Designing an antibody against a DUF1214 protein

The starting design is an antibody Fv, a pair of heavy and light variable domains, and the model cannot say with confidence where it sits on its target, a DUF1214 domain-containing protein from Actinomycetes. Every structure and effect on binding here is a prediction, presumably a sensible guess, and none is measured.

Target: MAYSQIYINPATEAVYPVCETDHLGRSLTGAHNYSITFAPDDLPPAEHFWSLTMYHRRGLLCDNVIGRHAITDRTPGLEVNDDGTLALLLQHARPSSAANWLPCPPGEFRVMLRLYGPRDLSWSPPAIVRVG

Starting design: VH: DVQLQESGPSLVKPSQTLSLTCSVTGDSIIDNSWSWIRKFPGNRLEYMGYVEFGDETGYNPSLKSRISITRDTSKNQYYLDLNSVTTEDTATYYCANGNLQYWGQGTLVTVSA VL: DIVLTQSPATLSVTPGNSVSLSCRASQSVKIDLHWYQQKSHESPRLLIKFGSQLASGIPSRFSGSGSGTDFTLSINSVETEDFGMYFCQQDKSDIDTFGGGTKLEIK

Structure prediction before any mutation:
Amino acid sequence: MAYSQIYINPATEAVYPVCETDHLGRSLTGAHNYSITFAPDDLPPAEHFWSLTMYHRRGLLCDNVIGRHAITDRTPGLEVNDDGTLALLLQHARPSSAANWLPCPPGEFRVMLRLYGPRDLSWSPPAIVRVG
Amino acid sequence: DVQLQESGPSLVKPSQTLSLTCSVTGDSIIDNSWSWIRKFPGNRLEYMGYVEFGDETGYNPSLKSRISITRDTSKNQYYLDLNSVTTEDTATYYCANGNLQYWGQGTLVTVSA
Amino acid sequence: DIVLTQSPATLSVTPGNSVSLSCRASQSVKIDLHWYQQKSHESPRLLIKFGSQLASGIPSRFSGSGSGTDFTLSINSVETEDFGMYFCQQDKSDIDTFGGGTKLEIK
């Protein structure tokens, strides 16, 4: 797992893990496709909600074809697999189903997972896995 | 829309510290990366450095340890301090977001005795 | 440091004609090369990102090509508002660098 640091903002009670690499330590880049998969019993332990936000390597990007910069546990239309897992797709190319797609730039990127009201500060997110 | 505005002195004496503020509106600075760039007379641009989440920073080696970039998320502002300035630090200073898509208007700072 | 070399330094053109500007990197930046326009007394304006993607609100007469070390900005049918400075910028390395610029001026 390649999250580089965790931030705690006491004013919002949030945890902000930042991930810049895949499960093999390689930089995340829109030249490839990735997924992050949450088991049904291992969703981010947030009392209020969680979000996964896409960043270009140096900052927040404003443009993509569907206008989506983040996915949260309240994002409408997310598809859960038959086994109960939630797989989010981190890629530049549009997937066949865009329901769980969080678009990335064609170059290097990183993501931040925010937990609002974290219940377990020892929890670790699943690795980002390169799938294409 | 994200908007950035530089503020600070337009004249600084040699050996003093140049201190500038960038005020950001239209988005929170807490979860982004924020940059300072300067343009010298003669149209040369120099990337100075950035501050990002967790107050992590990256600085241009040409500025060595003279530079400090900090932020105050409660004010939605970030700052440039450049120590021990000389006349060669005379430039127009810009703040910009991390991917250099949004820029401030720029502020000319003259270093003169 | 990744050095970006722009050529020519100055390009004189009659409006209506087309031009190409070159940016060469001292080592590969893959697609992490971006183009900016800066007119007198204005801030830089992003034109092209990632070598070839037109930025929001930029006229289609601007286009970019290249990857790795050799990049080109093209302006088809130059208009009078296009005169000014053009810079390439890379953010492949931790610290960004800019090219020295190309001045586009009226012939």
């Amino acid at each position: 797992m390649a999250y580089s640091q965790i931030y705690i903002n006491p004013a919002t009670e949030a945890v902000y893990p930042v991930c810049e690499t895949d499960h093999l330590g390689r930089s995340l880049t829109g030249a490839h496709n990735y997924s992050i998969t949450f088991a049904p019993d291992d969703l981010p332990p947030a009392e209020h909600f969680w979000s996964l936000t896409m960043y270009h390597r140096r900052g927040l990007l404003c443009d993509n074809v569907i206008g989506r910069h983040a996915i949260t546990d309240r994002t409408p239309g997310l598809e859960v697999n038959d086994d109960g897992t939630l797989a989010l797709l981190l890629q530049h190319a549009r997937p066949s189903s865009a329901a769980n797609w969080l678009p990335c730039p064609p170059g290097e990127f990183r993501v931040m997972l925010r937990l609002y009201g974290p219940r377990d500060l020892s929890w670790s997110p699943p690795a980002i896995v390169r799938v294409g | 829309d994200v908007q950035l505005q530089e503020s600070g002195p337009s004249l600084v004496k040699p050996s003093q510290t140049l201190s500038l503020t960038c005020s950001v509106t239209g988005d929170s600075i807490i979860d982004n990366s924020w940059s300072w760039i300067r343009k010298f007379p003669g149209n040369r641009l120099e990337y100075m450095g950035y501050v990002e989440f967790g107050d992590e920073t990256g600085y241009n080696p040409s500025l060595k340890s003279r530079i400090s970039i900090t932020r105050d998320t409660s004010k939605n502002q970030y700052y440039l301090d450049l120590n021990s300035v000389t006349t060669e630090d005379t430039a127009t200073y810009y703040c910009a977001n991390g991917n250099l898509q949004y820029w401030g208007q720029g502020t000319l700072v003259t270093v003169s005795a | 440091d990744i050095v970006l070399t722009q050529s020519p330094a100055t390009l004189s053109v009659t409006p209506g004609n087309s031009v190409s500007l070159s940016c060469r990197a001292s080592q590969s930046v893959k697609i992490d090369l971006h183009w900016y326009q800066q007119k007198s007394h204005e801030s830089p304006r992003l034109l092209i990102k990632f070598g070839s993607q037109l930025a929001s609100g930029i006229p289609s007469r601007f286009s970019g090509s290249g990857s790795g070390t050799d990049f080109t900005l093209s302006i088809n049918s130059v208009e009078t508002e296009d005169f000014g400075m053009y810079f390439c910028q890379q953010d492949k390395s931790d610290i960004d660098t800019f090219g020295g610029g190309t001045k586009l001026e009226i012939k």

Antibody residues carry H: for the heavy chain or L: for the light, and residues without a prefix belong to the target. Numbering runs sequentially along each chain, with no antibody scheme applied.

The first design puts glycine in place of H:Ser33 and lysine in place of H:Glu56. Predicted affinity is higher, and both mutations stay. The antibody now has a defined position, with H:Gly33, in the first heavy-chain binding loop, hydrogen bonding backbone to backbone with Arg58. Having no side chain may let glycine draw close to this target loop. H:Lys56 makes no lasting contact, though its share of the gain is unknown.

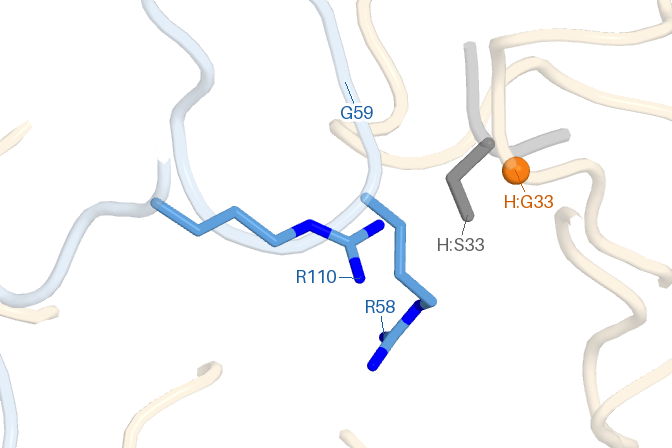
Glycine in place of H:Ser33 near Arg58 and Gly59, with the old residue gray, the new one orange and target residues blue. In every panel, a dashed line is a polar contact in that particular model; the text counts only contacts that most of the models share.

Next come glutamate in place of H:Asp31 and valine in place of L:Ile31. Predicted binding is improved, making this the best design so far. Glutamate keeps the salt bridge with Arg114 and adds a hydrogen bond from its backbone to Tyr55, perhaps because the longer side chain gives the loop room to adjust. Valine rests against Pro106, as isoleucine does.

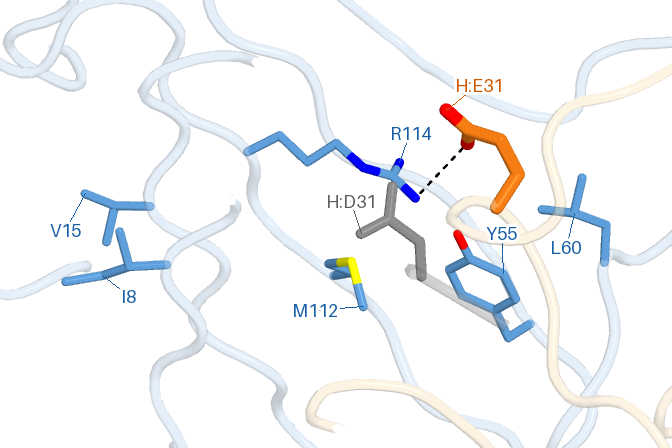
Glutamate in place of H:Asp31, with Tyr55, Met112 and Arg114.

With alanine in place of H:Tyr50 and proline in place of L:Ser56, the antibody is predicted to bind far more weakly, so neither is kept. Tyrosine's ring offers Arg58 a broad surface that alanine cannot supply. The hydrogen bonds from H:Gly33 to Arg58 and H:Asn99 to Leu60 disappear too. Proline gives up only a glancing contact with Asp63, making the missing ring the likelier cause.

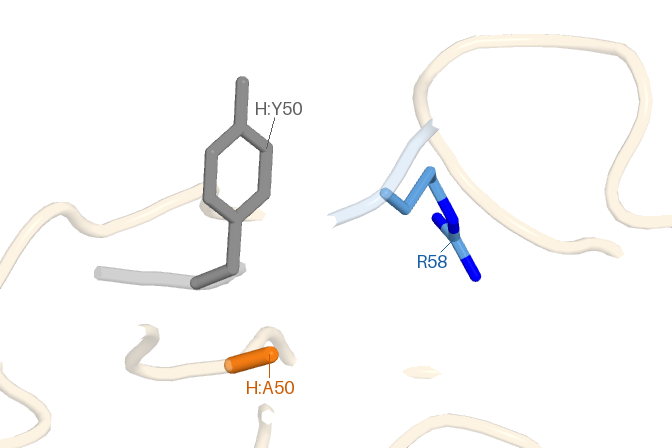
Alanine in place of H:Tyr50, beside Arg58.

Lysine in place of H:Asn99 and glutamate in place of L:Asp96 make binding much less likely, by the model, and are dropped. Asparagine lies against Gly59 and hydrogen bonds to the Leu60 backbone, while aspartate forms a salt bridge with Arg58. The mutated antibody has no reliable placement. A long, positive lysine plausibly fits poorly beside a loop carrying arginines, though the longer acid may also hurt.

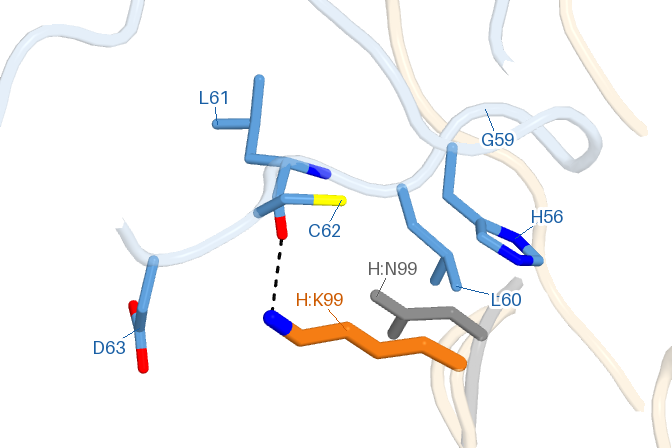
Lysine in place of H:Asn99, with His56, Gly59, Leu60 and Leu61.

Another design has glutamine in place of H:Glu31 and arginine in place of H:Tyr50. Its predicted affinity is much lower, and it is set aside. Glutamine keeps the backbone bond to Tyr55 and touches Arg114, but being neutral it forms no salt bridge. Arginine still lies against Arg58, now bringing like charges together. Both mutations probably work against this positive surface.

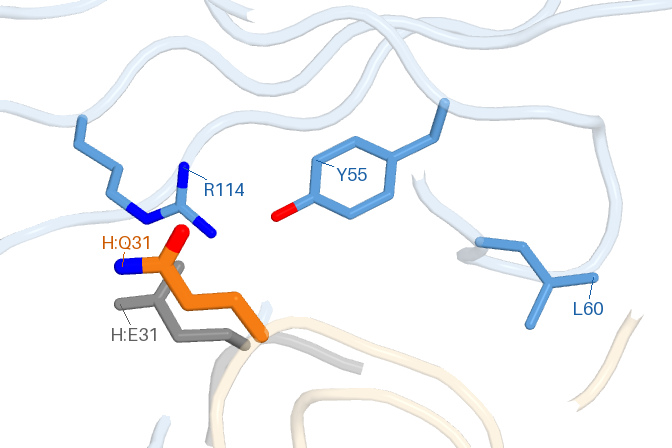
Glutamine in place of H:Glu31, with Tyr55, Leu60 and Arg114.

Now take aspartate in place of H:Asn32, proline in place of H:Gly54 and glutamate in place of H:Gln101. This design is predicted to bind more tightly, and all three mutations carry forward. Where asparagine bonds to the Leu60 backbone, aspartate bonds to that of Leu61 and nestles against the residue. Proline meets Ile6 and Ile8, a hydrophobic patch suited to its ring, where glycine has no stable contact. Its neighbour H:Phe53 moves from Arg110 to Tyr16 and Arg114.

These gains apparently outweigh some costs. H:Glu101 trades glutamine's contact with Cys62 for a place near the similarly charged Asp63, L:Val31 leaves Pro106, and L:Lys49 loses its salt bridge with Asp63.

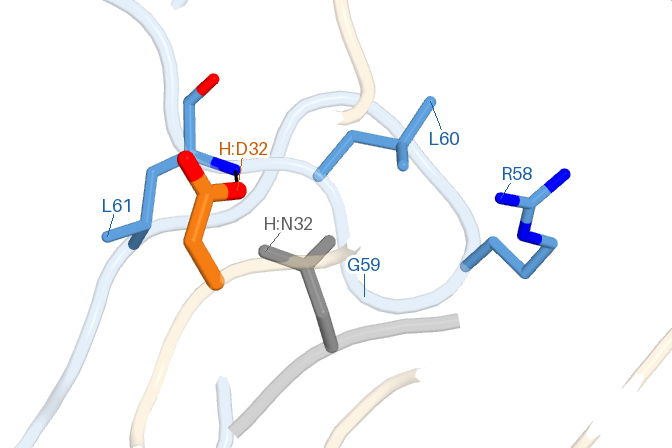
Aspartate in place of H:Asn32, along the stretch from Arg58 to Leu61.

The next design carries tyrosine in place of H:Glu31, serine in place of H:Gly33 and glutamate in place of H:Phe53. Predicted binding is sharply reduced, and the best design so far stands. The mutations remove the acid that pairs with Arg114, add a side chain where glycine now bonds to the Gly59 backbone, and replace the ring covering Tyr16, Met112 and Arg114 with a charge. The model finds no convincing arrangement, and any of the three could be responsible.

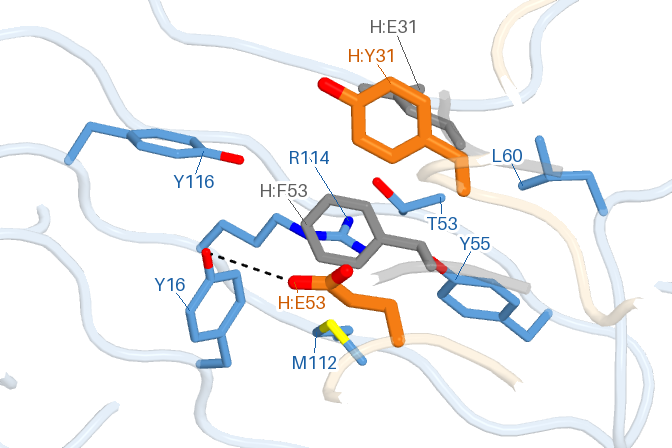
Tyrosine in place of H:Glu31 and glutamate in place of H:Phe53, with Tyr16, Tyr55, Met112 and Arg114.

For alanine in place of H:Ile30 with threonine in place of L:Ser52, predicted affinity is lower, and neither stays. These positions have no consistent target contact before or after, so direct contacts do not explain the loss. Elsewhere, H:Lys56 approaches the positive Arg110, possibly a penalty, while H:Gly98 gains a backbone hydrogen bond to Arg58.

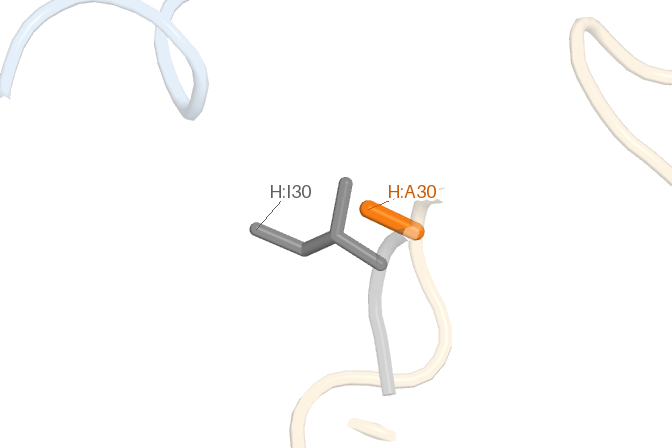
Alanine in place of H:Ile30, with no target residue near enough to draw.

Alanine in place of L:Gly51 and isoleucine in place of L:Gln53 leave predicted binding essentially unchanged and are not adopted. Alanine, like glycine, has no regular partner on the target. Isoleucine keeps glutamine's contact with Pro106 but cannot hydrogen bond to His92. That loss may be offset as H:Pro54 reaches Tyr16 and L:Lys49 regains its salt bridge with Asp63.

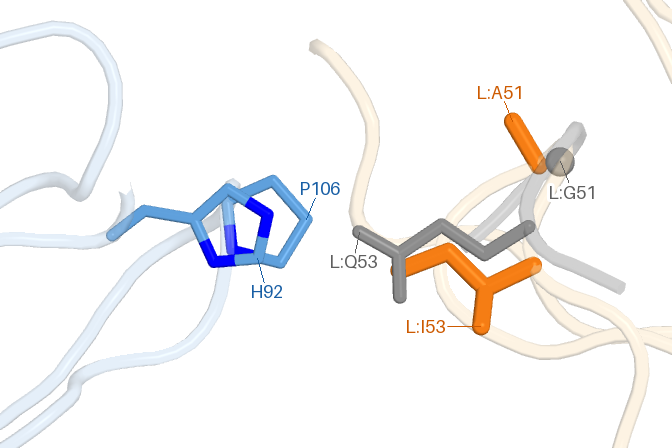
Isoleucine in place of L:Gln53 and alanine in place of L:Gly51, with His92 and Pro106.

A design with tyrosine in place of L:Asp32, threonine in place of L:Ser52 and isoleucine in place of L:Gln53 is far less likely to bind, by the model, and is discarded. It removes the side chains that hydrogen bond to His56 and His92, and its position becomes uncertain. The threonine and isoleucine each appear in earlier designs that still dock, so suspicion falls on the bulky tyrosine, although the combination could matter.

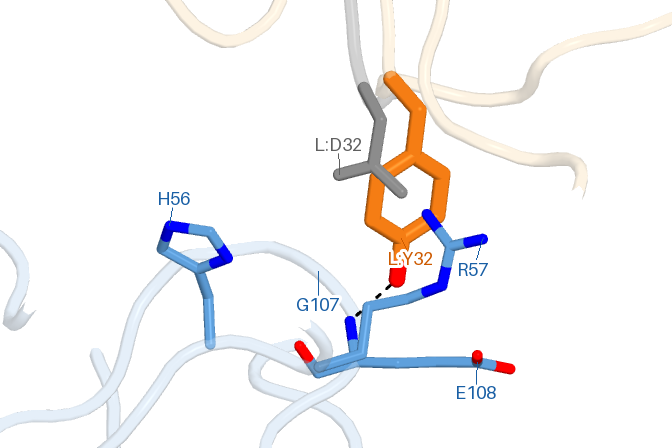
Tyrosine in place of L:Asp32, with His56, Arg57 and Glu108.

With leucine in place of H:Glu52 and glutamate in place of H:Phe53, predicted binding is reduced, and both are dropped. Leucine still touches Arg58 but loses the salt bridge to it and the hydrogen bond to the Gly59 backbone. The new glutamate only grazes Met112 and Arg114, suggesting that charge is a poor substitute for the ring. A new backbone bond from L:Ser93 to Arg58 and a salt bridge from L:Asp94 to Arg57 may cushion the loss.

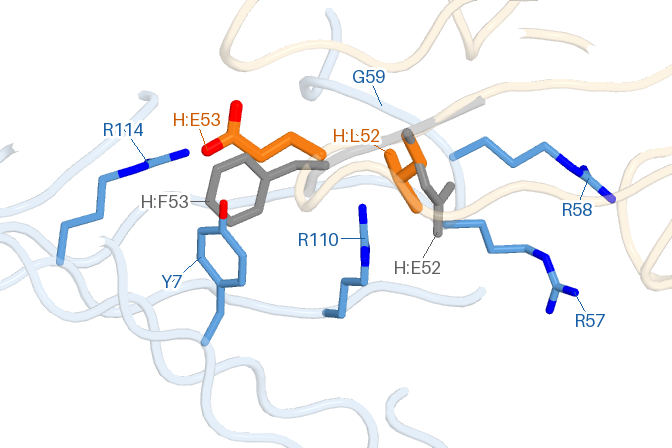
Glutamate in place of H:Phe53 and leucine in place of H:Glu52 near Arg58, Gly59 and Arg114, with the old binder overlaid on the new pose.

Then come tyrosine in place of H:Gly98, glutamine in place of L:Asp32 and isoleucine in place of L:Phe50. Predicted affinity is far lower, and none is kept. The model cannot place this antibody securely. Glycine just brushes Leu60, perhaps leaving little room for a ring. Glutamine may disturb aspartate's bond to His56, and isoleucine lacks the flat face that phenylalanine presents to His56, Cys62, Pro105 and Pro106.

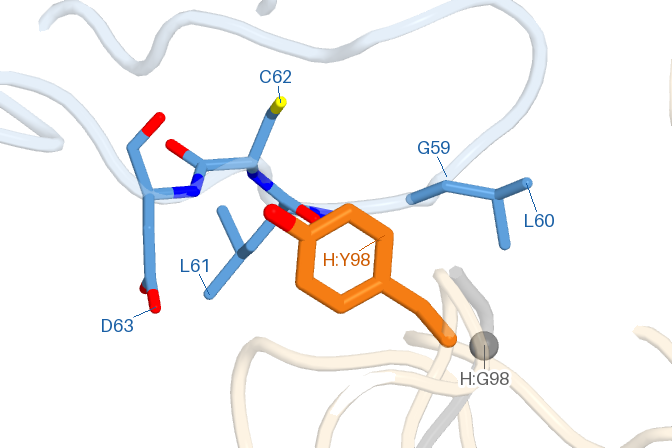
Tyrosine in place of H:Gly98, overlaid on the earlier pose near Gly59, Leu60 and Leu61.

Given isoleucine in place of H:Gly98 and methionine in place of H:Asn99, the antibody is predicted to bind much more weakly, and the pair is rejected. Both side chains press against Arg58 and Gly59, and methionine also meets His56. But asparagine's hydrogen bonds, now to His56 and the Leu61 backbone, are gone, and H:Phe53 leaves Arg114. Hydrophobic contact seems unable to replace well-placed polar groups here.

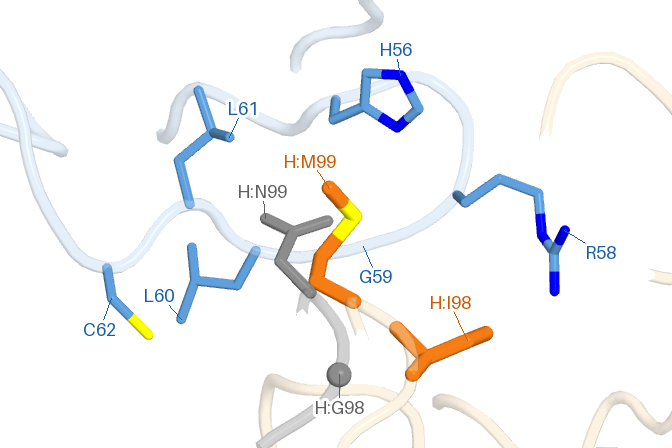
Methionine in place of H:Asn99 and isoleucine in place of H:Gly98, with His56, Arg58, Gly59 and Leu61.

Another design combines tyrosine in place of H:Asp32, threonine in place of H:Tyr50 and leucine in place of L:Phe50. Predicted binding is greatly reduced, so it too is set aside. It gives up the aspartate bonded to Leu61, the ring against Arg58 and the ring against His56, Cys62, Pro105 and Pro106. No dependable complex emerges, and the three effects cannot be separated.

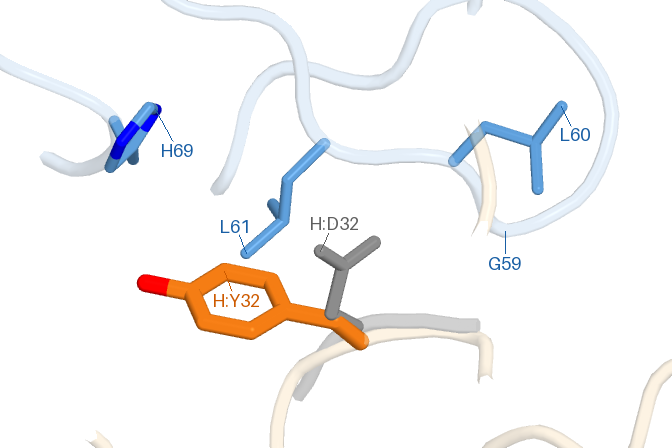
Tyrosine in place of H:Asp32, overlaid on the earlier pose near Gly59, Leu60 and Leu61.

The best design overall is the sixth, whose accumulated mutations give H:Glu31, H:Asp32, H:Gly33, H:Pro54, H:Lys56, H:Glu101 and L:Val31. Its predicted affinity is far higher than the starting design's, though the model is only moderately confident of the interface.

Final design: VH: DVQLQESGPSLVKPSQTLSLTCSVTGDSIIEDGWSWIRKFPGNRLEYMGYVEFPDKTGYNPSLKSRISITRDTSKNQYYLDLNSVTTEDTATYYCANGNLEYWGQGTLVTVSA VL: DIVLTQSPATLSVTPGNSVSLSCRASQSVKVDLHWYQQKSHESPRLLIKFGSQLASGIPSRFSGSGSGTDFTLSINSVETEDFGMYFCQQDKSDIDTFGGGTKLEIK

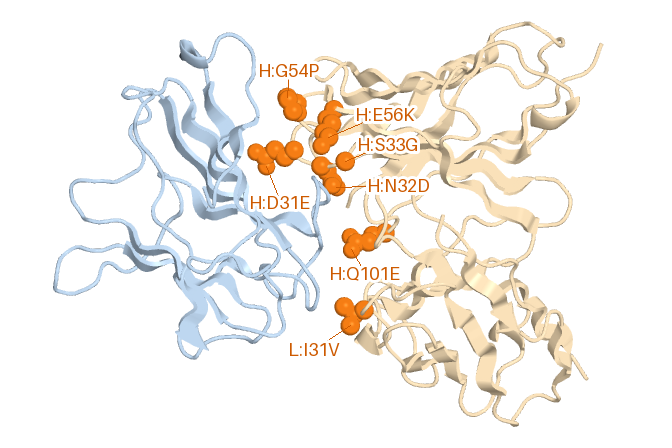
The final complex, with the target pale blue, the antibody pale orange and side chains that differ from the start as orange spheres.

The predictions favor a binder that grips the target's stretch from His56 to Asp63 with compact, hydrogen-bonding residues: H:Asp32, H:Gly33, H:Asn99 and L:Asp32. They favor meeting Arg58 and Arg114 with both an acid and a ring, H:Glu52 and H:Tyr50 for the first, H:Glu31 and H:Phe53 for the second. Nonpolar surfaces complete the fit, with H:Pro54 on Ile6 and Ile8 and L:Phe50 on Pro105 and Pro106. Because mutations come in groups, each preference is an inference. Together they argue against removing those rings, neutralizing those acids, adding positive charge near Arg58, or crowding H:Gly98 and H:Asn99 with larger side chains.